The target is Photosystem II extrinsic protein V from Cyanothece sp.

Target sequence: AQLDATTRTVALNDQGKNITLSRRQVEDGQRLFNEACASCHAGGITKTNPSLDLSPETLALATPRRDSVAGLVDYMKDPTTYDGEDSIAEIHPSIKSADIYPKMRNLSEQDLTAIAGYILVQPKVQGEKWGGGKIYF

Starting nanobody, numbered sequentially: EVQLVESGGGLVQPGGSLTLSCAASGFTSPPDLMAWYRQAPGKKRELVAYISSGGSAIYMKSVKGRFTISRDNAKNSVYLQMNSLRAEDTAVYYCAAFLIEDGDLYWGQGTLVTVSS

Predicted complex (target, then binder):
Amino acid sequence: AQLDATTRTVALNDQGKNITLSRRQVEDGQRLFNEACASCHAGGITKTNPSLDLSPETLALATPRRDSVAGLVDYMKDPTTYDGEDSIAEIHPSIKSADIYPKMRNLSEQDLTAIAGYILVQPKVQGEKWGGGKIYF
Amino acid sequence: EVQLVESGGGLVQPGGSLTLSCAASGFTSPPDLMAWYRQAPGKKRELVAYISSGGSAIYMKSVKGRFTISRDNAKNSVYLQMNSLRAEDTAVYYCAAFLIEDGDLYWGQGTLVTVSS
């Protein structure tokens, strides 16, 4: 898939609204993702817990849902367990825990939106190659 | 070189208890996180519990209330107290350590826990 406007259109929230990200937002998201996230999440995997990757199916089944810009931005501000019951900011990099995770420092709302956009665009570009296990079915 | 060595596995009856230990060596500074994972026969390895260097612990839902993770930073050791054991807890248990900024993940060789009557 090419990076056209349809590909750059992703869910804004879990209320049915979409957003079309600019090419610049996706490019900024890639850079920021590589700097702050890729050590554990390169290719959409989760090195520390492969069963909870960044594939759209995995993100959609989280509580709250994380398959939108708003859901991922909320996660990067204050991450939770998959069922939403507990904060995990002390064990996952975030804005809330930026004092102990320096790569999260100074990330603006625009930066978090760009990272979320990049994550949501990747399955549309790479298909099943984004994420930890579906490539090999 | 980094080494993680688990101990404490064995055979236990349902409802019983075991304590697993993991000693880490070779780190130049204490790991950011230590954790226990398990892998049952024919299944993927799954997270059981994490603990931060500050002592904050997170548990998978199936073990919450039955298992307790703890950590001794001076010894670079992590422990898993397993109570009210069930047959489905049967697995090889692996200790892990994380250096989050670098993305470095280190594993032990595993210790077998068998819960059977």

All structures here are computer models, and every binding outcome is predicted from them rather than measured.

## Mutant 1

Would changing the binder's tyrosine 50 to histidine and glutamate 101 to tyrosine make a stronger or a weaker candidate? Stronger, by prediction, and this becomes the current lead.

In CDR2, His50 keeps contact with target Ile91 but gives up tyrosine's hydrogen bonds to Thr48. In CDR3, where glutamate reached only target Lys103, the new ring lies against target Tyr101, Pro102 and Lys103. That broader contact may help, though neither mutation is tested alone.

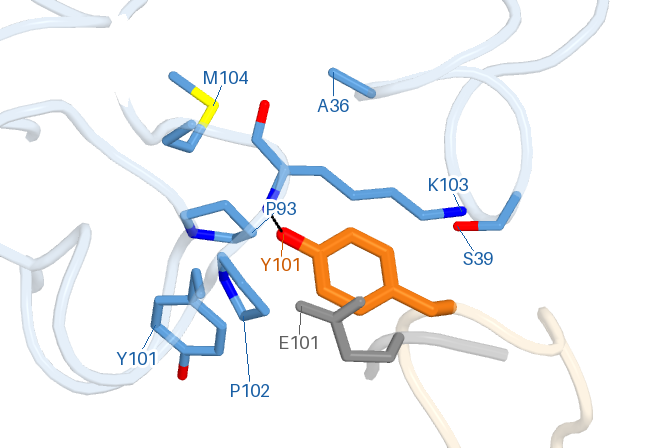
Glutamate 101 (gray) to tyrosine (orange), with target residues including Tyr101, Pro102 and Lys103 in blue. Only one of the repeated predictions is pictured each time, with dashes for its possible hydrogen bonds; the text goes by what most predictions agree on, which may be fewer bonds.

## Mutant 2

With leucine 33 to tryptophan, does predicted binding drop? Yes, sharply.

Leu33 in CDR1 rests on target Ile91. Tryptophan also reaches Thr48, but the binder shifts and its Ile100 loses a backbone hydrogen bond to target Ser39. The double ring is probably too bulky here.

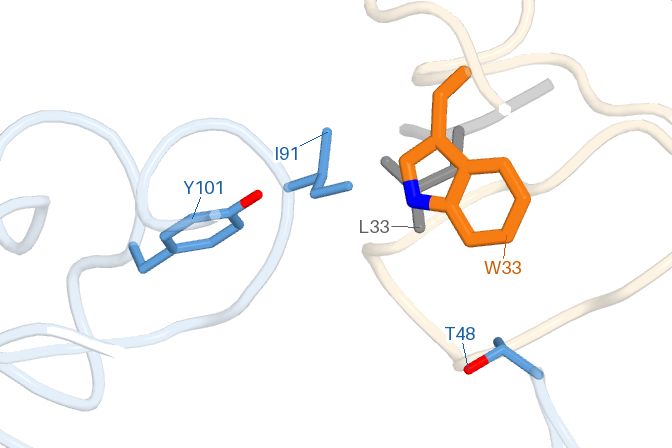
Leucine 33 to tryptophan, beside target Thr48, Ile91 and Tyr101.

## Mutant 3

Are isoleucine 58 to tyrosine and aspartate 102 to glutamine likely to make the binder stickier? No, it is predicted to be less sticky.

In CDR2, Tyr58 keeps target Ile91 but trades nonpolar Ile88 for Thr81. In CDR3, Gln102 loses aspartate's faint contact with target Ser39. Either change could be responsible.

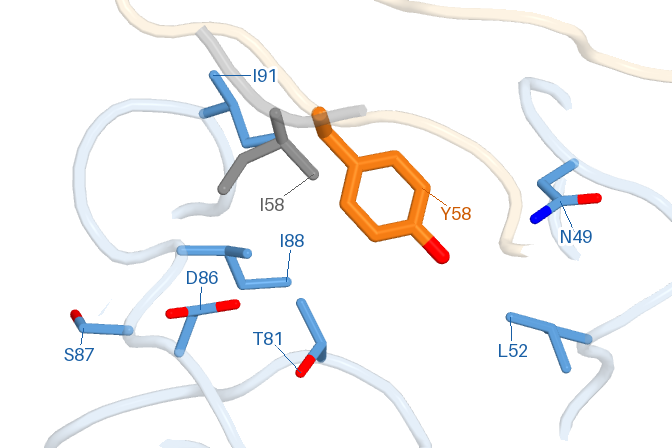
Isoleucine 58 to tyrosine, near target Thr81, Ile88 and Ile91.

## Mutant 4

Relative to the current lead, would serine 56 to glutamate be expected to raise or lower binding? Lower it, most likely by a lot.

Ser56 in CDR2 hydrogen-bonds to target Glu90. Glutamate would put two negative charges together, which may explain why this mutant cannot be placed reliably on the target.

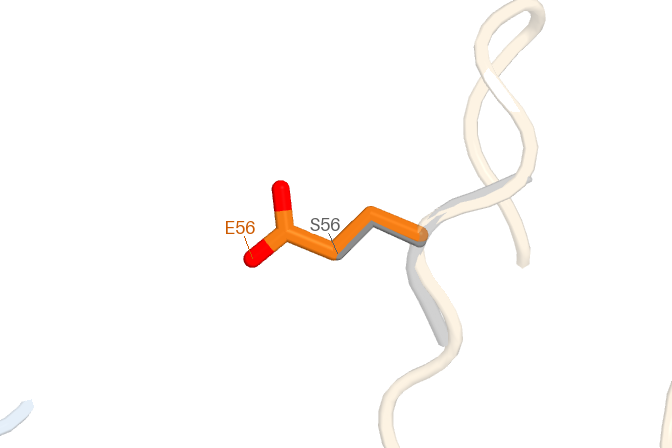
Serine 56 to glutamate, with the previous binder laid onto the new pose.

## Mutant 5

Does isoleucine 58 to threonine favor or disfavor binding? It disfavors it in the model.

Thr58 still touches target Ile88 and Ile91, but a smaller, polar side chain presumably suits these oily neighbors less well. Binder Phe98 also loses target Lys47, and new framework contacts with the target's C-terminal end do not compensate.

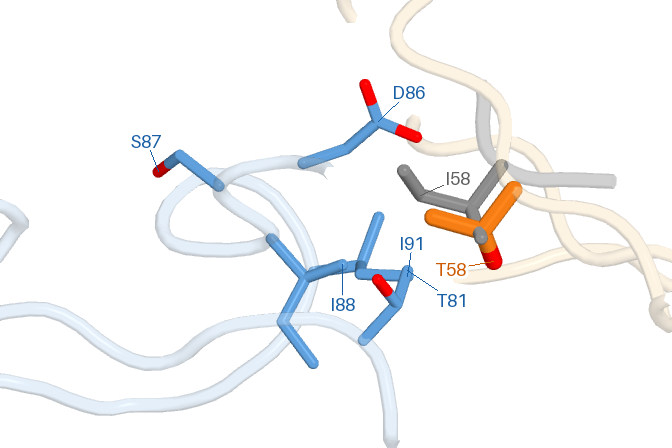
Isoleucine 58 to threonine, beside target Ile88 and Ile91.

## Mutant 6

Would serine 52 to valine with glycine 103 to glutamine give a stronger or a weaker candidate? Much weaker, the prediction suggests.

In the current lead, Ser52 in CDR2 grazes target Glu90 and Ile91, while the backbone of Gly103 in CDR3 hydrogen-bonds to target Lys47. The mutant has no dependable bound arrangement, so contacts cannot tell us which mutation matters.

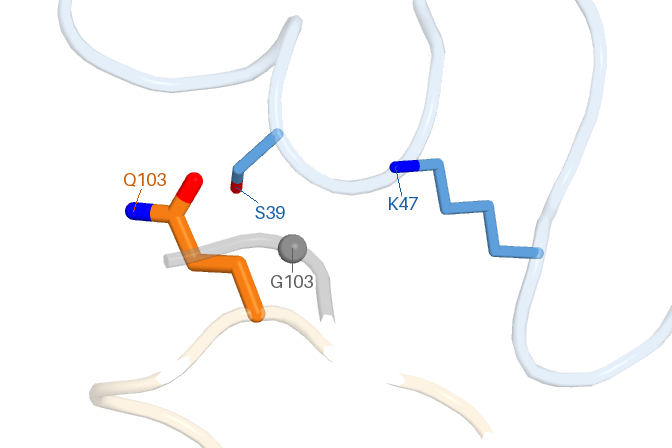
Glycine 103 to glutamine, with target Ser39 and Lys47.

## Mutant 7

Take serine 56 to alanine and isoleucine 58 to alanine: does predicted binding drop? No, it holds about steady, and the current lead stays.

Ala56 touches target Glu90 without serine's hydrogen bond. Ala58 loses target Ile88 and hardly reaches Ile91. Both mutations could be harmless, or their effects could cancel.

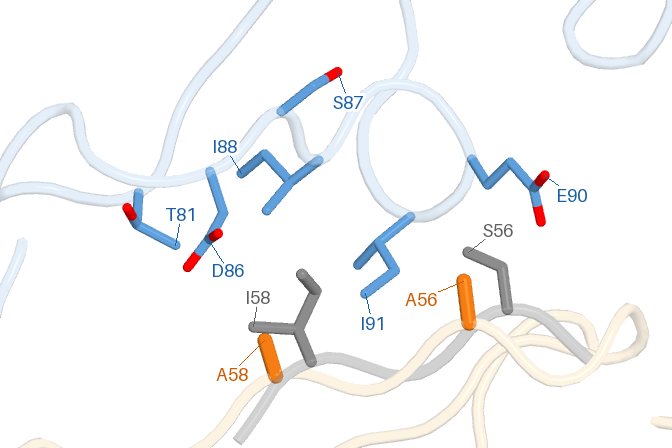
Serine 56 and isoleucine 58 to alanine, near target Ile88, Glu90 and Ile91.

## Mutant 8

Is serine 56 to histidine likely to make the binder stickier? No, computed binding is about unchanged.

Histidine preserves serine's contact and hydrogen bond with target Glu90, apparently doing the same job. Binder Arg45 and Trp107 pick up target Phe137 without evident benefit.

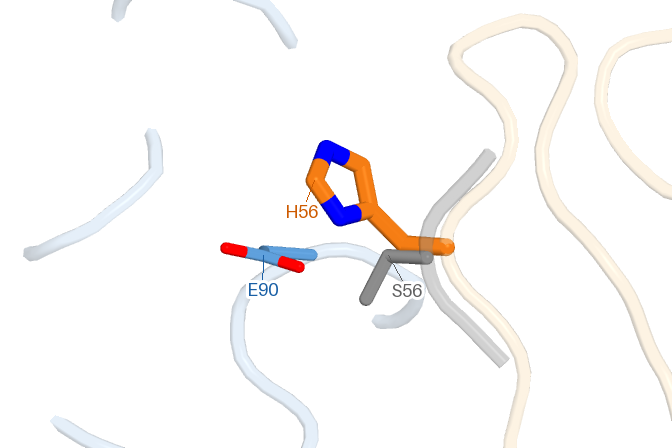
Serine 56 to histidine, beside target Glu90.

## Mutant 9

Would isoleucine 58 to methionine with glycine 103 to tyrosine be expected to raise or lower binding? Lower it greatly.

The original residues meet target Ile88, Ile91 and Lys47, but the mutant's position is too uncertain to interpret. A large ring replacing glycine might crowd the Lys47 contact, although methionine could share the blame.

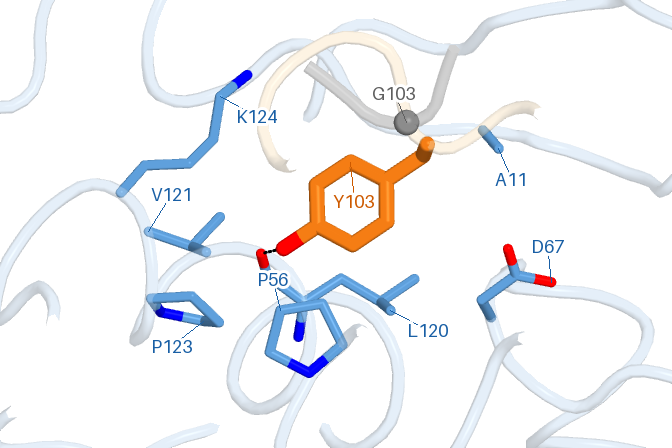
Glycine 103 to tyrosine, with the previous binder laid onto the new pose, near target Leu120, Val121 and Pro123.

## Mutant 10

Do isoleucine 100 to phenylalanine and tyrosine 101 to aspartate favor or disfavor binding? Together they are predicted to do neither.

In CDR3, Phe100 keeps isoleucine's contacts with target Ser39, Pro93 and Tyr101. Asp101 replaces the ring's broad packing with a salt bridge to target Lys103, so charge pairing may make up for lost surface.

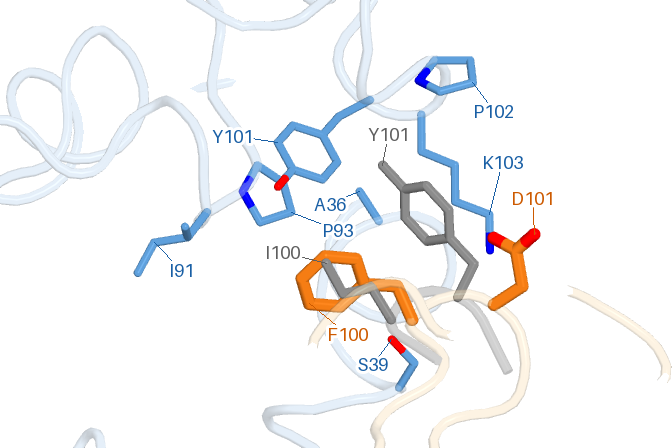
Isoleucine 100 to phenylalanine and tyrosine 101 to aspartate, near target Pro93, Tyr101 and Lys103.

## Mutant 11

Would serine 56 to alanine alone make a stronger or a weaker candidate? Stronger, according to the model, and it joins His50 and Tyr101 in the current lead.

Alanine stays against target Glu90 without the hydrogen bond. Such bonds can be worth little when water is an equally good partner, though the contacts do not explain the gain. In mutant 7, shortening Ile58 probably cancelled this benefit.

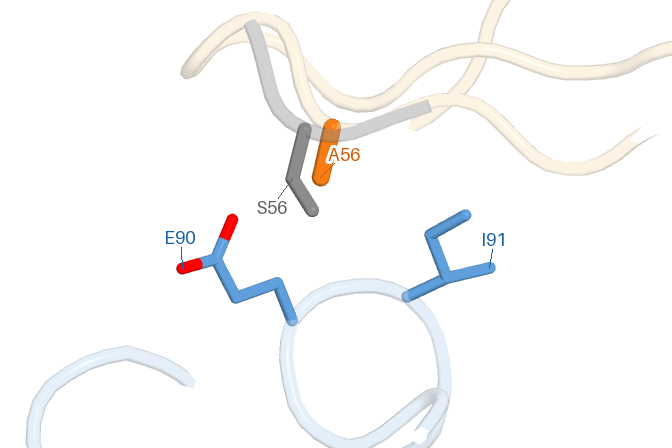
Serine 56 to alanine, beside target Glu90 and Ile91.

## Mutant 12

With histidine 50 to isoleucine, does predicted binding drop? No, it climbs, and Ile50 is carried into the current lead.

Isoleucine only brushes target Ile91, where histidine made fuller contact. However, binder Ser52 now settles against target Glu90, and binder Ile100 against target Pro93. The benefit may come from letting other residues seat better.

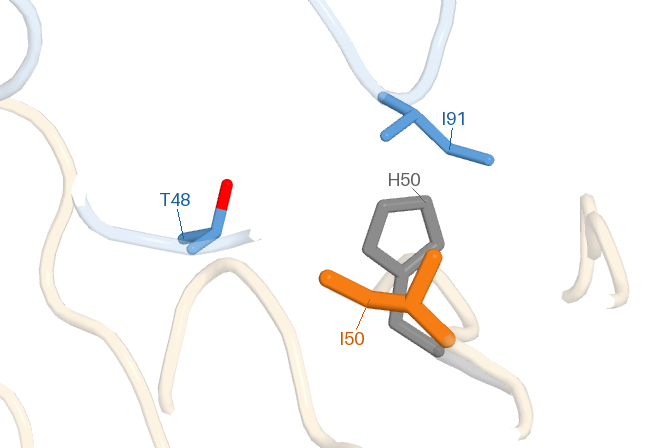
Histidine 50 to isoleucine, near target Thr48 and Ile91.

## Mutant 13

Are serine 29 to tyrosine and leucine 33 to tryptophan likely to make the binder stickier? No, far less sticky in the model.

Position 29 in CDR1 makes no lasting target contact either way. Trp33 adds target Thr48 and a hydrogen bond to the Ile91 backbone, but binder Ile58 loses Ile91 and binder Ile100 again loses its bond to Ser39. As in mutant 2, tryptophan seems to displace useful contacts.

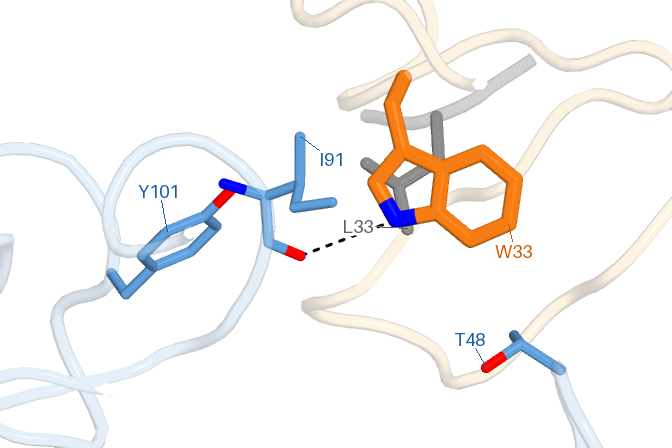
Leucine 33 to tryptophan, with target Thr48, Ile91 and Tyr101.

## Mutant 14

Relative to the current lead, would isoleucine 50 to tyrosine be expected to raise or lower binding? Lower it, most likely.

Restoring tyrosine recovers hydrogen bonds to target Thr48 and packing against Ile91, while binder Ser52 loses target Glu90. The ring may secure its own contacts at the expense of the overall fit.

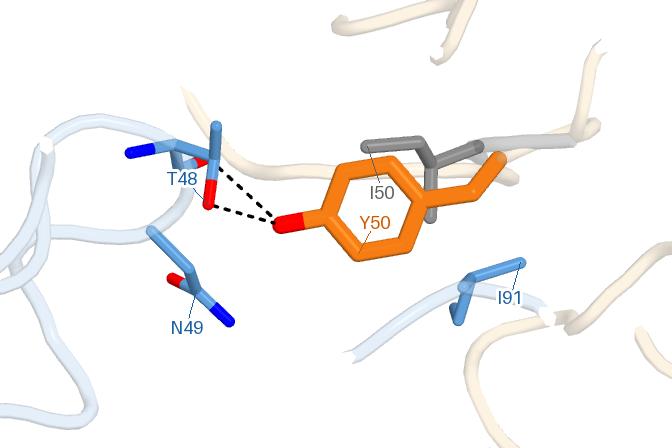
Isoleucine 50 to tyrosine, beside target Thr48, Asn49 and Ile91.

## Mutant 15

Does changing the binder's tyrosine 101 to phenylalanine favor or disfavor binding? It disfavors it, by prediction.

The ring still meets target Tyr101 and Lys103 and exchanges Pro102 for Pro93. Its hydrogen bonds to the target backbone vanish, suggesting that the hydroxyl helps anchor CDR3.

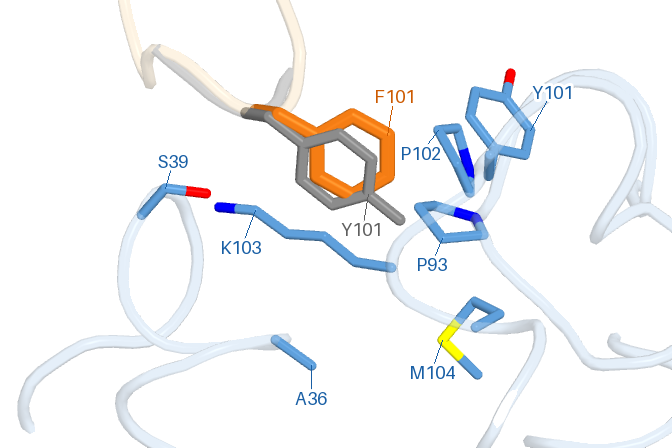
Tyrosine 101 to phenylalanine, among target Pro93, Tyr101, Pro102 and Lys103.

## Mutant 16

Would glycine 103 to glutamate give a stronger or a weaker candidate? Weaker, the model suggests.

The backbone hydrogen bond to target Lys47 survives, but glutamate forms no salt bridge with it. Binder Ile100 loses target Pro93, and binder Tyr101 loses its bond to the backbone of target Tyr101. These losses may outweigh the new salt bridges from binder Lys64 to target Asp83 and Glu85.

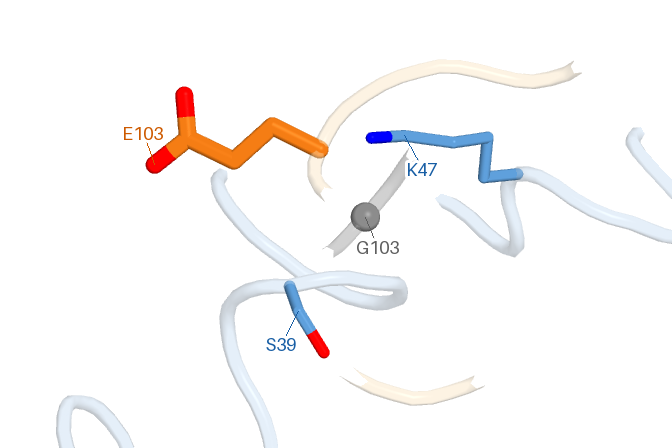
Glycine 103 to glutamate, beside target Ser39 and Lys47.

## Mutant 17

With glycine 103 to threonine, does predicted binding drop? No, it stays about level, and the mutation is not kept.

Threonine retains the backbone bond to target Lys47, which binder Leu105 now touches too. The hydrogen bond between the two Tyr101 residues is again lost, but binder Ile100 keeps target Pro93, perhaps explaining why threonine fares better than glutamate.

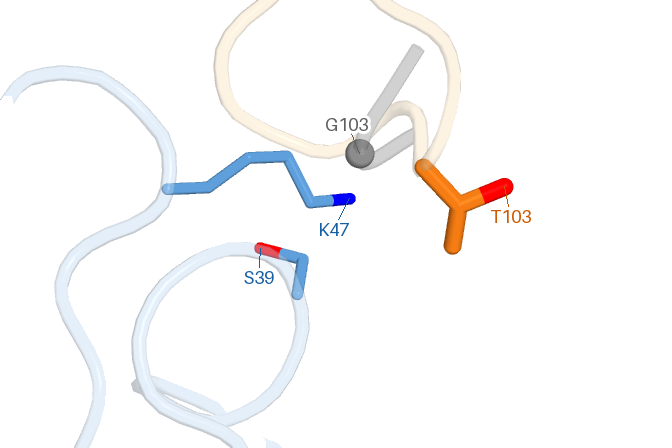
Glycine 103 to threonine, beside target Ser39 and Lys47.

## Mutant 18

Is serine 52 to arginine likely to make the binder stickier? No, it is expected to be less sticky.

Serine rests against target Glu90. Arginine bonds to that residue's backbone without pairing with its charge, and reaches target Ile100. Binder Ile58 loses target Ile91 and CDR3 loses contacts too, so the long side chain may unsettle its surroundings.

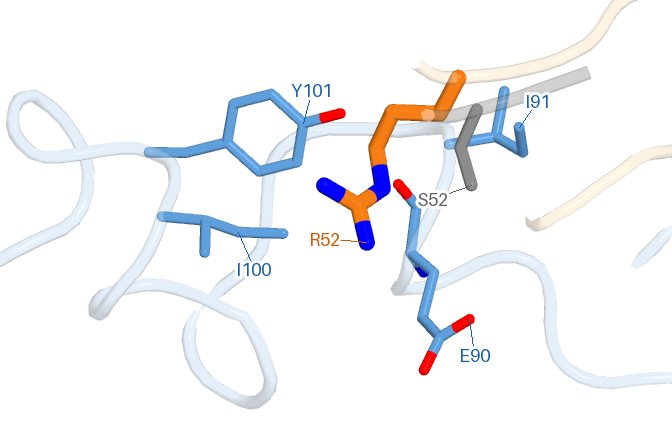
Serine 52 to arginine, near target Glu90, Ile91, Ile100 and Tyr101.

## What the target wants

The best design is mutant 12, which carries tyrosine 50 to isoleucine, serine 56 to alanine and glutamate 101 to tyrosine. It is predicted to bind far better than the start, with moderate confidence in the modelled interface.

Final sequence: EVQLVESGGGLVQPGGSLTLSCAASGFTSPPDLMAWYRQAPGKKRELVAIISSGGAAIYMKSVKGRFTISRDNAKNSVYLQMNSLRAEDTAVYYCAAFLIYDGDLYWGQGTLVTVSS

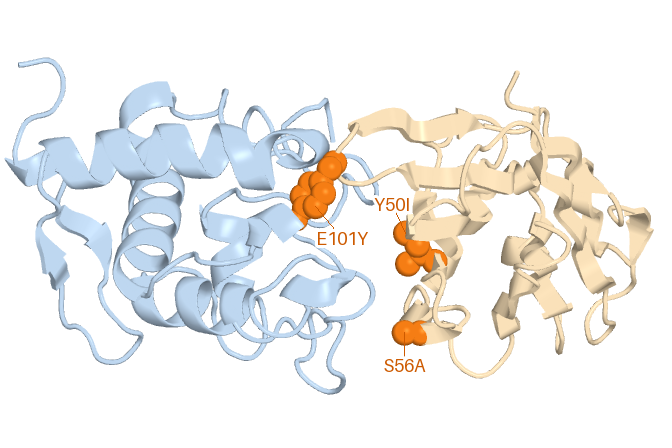
The final complex, with the target pale blue, the binder pale orange and the changed side chains as orange spheres.

The predictions favor medium-sized nonpolar side chains around target Ile88 and Ile91, supplied by binder Leu33 and Ile58. Nearby, they prefer isoleucine at 50 and small residues at 52 and 56, even where alternatives offer more hydrogen bonds.

In CDR3, they favor a hydrophobic residue at 100 against target Pro93 and Tyr101, and a tyrosine at 101 that both packs and bonds to the target backbone. Aspartate at 101 is tolerated alongside Phe100. Glycine or threonine suits position 103, whose backbone holds target Lys47. Binder Tyr37 and Phe98 meet target Thr48, and binder Lys64 pairs with target Asp86, though no mutant tests these positions.

The predictions argue against tryptophan at 33, arginine at 52 and glutamate at 56 or 103. Glutamine and tyrosine at 103 are also suspect, but appear only in double mutants. Overall, the models favor side chains that fit without costing their neighbors contact with the target.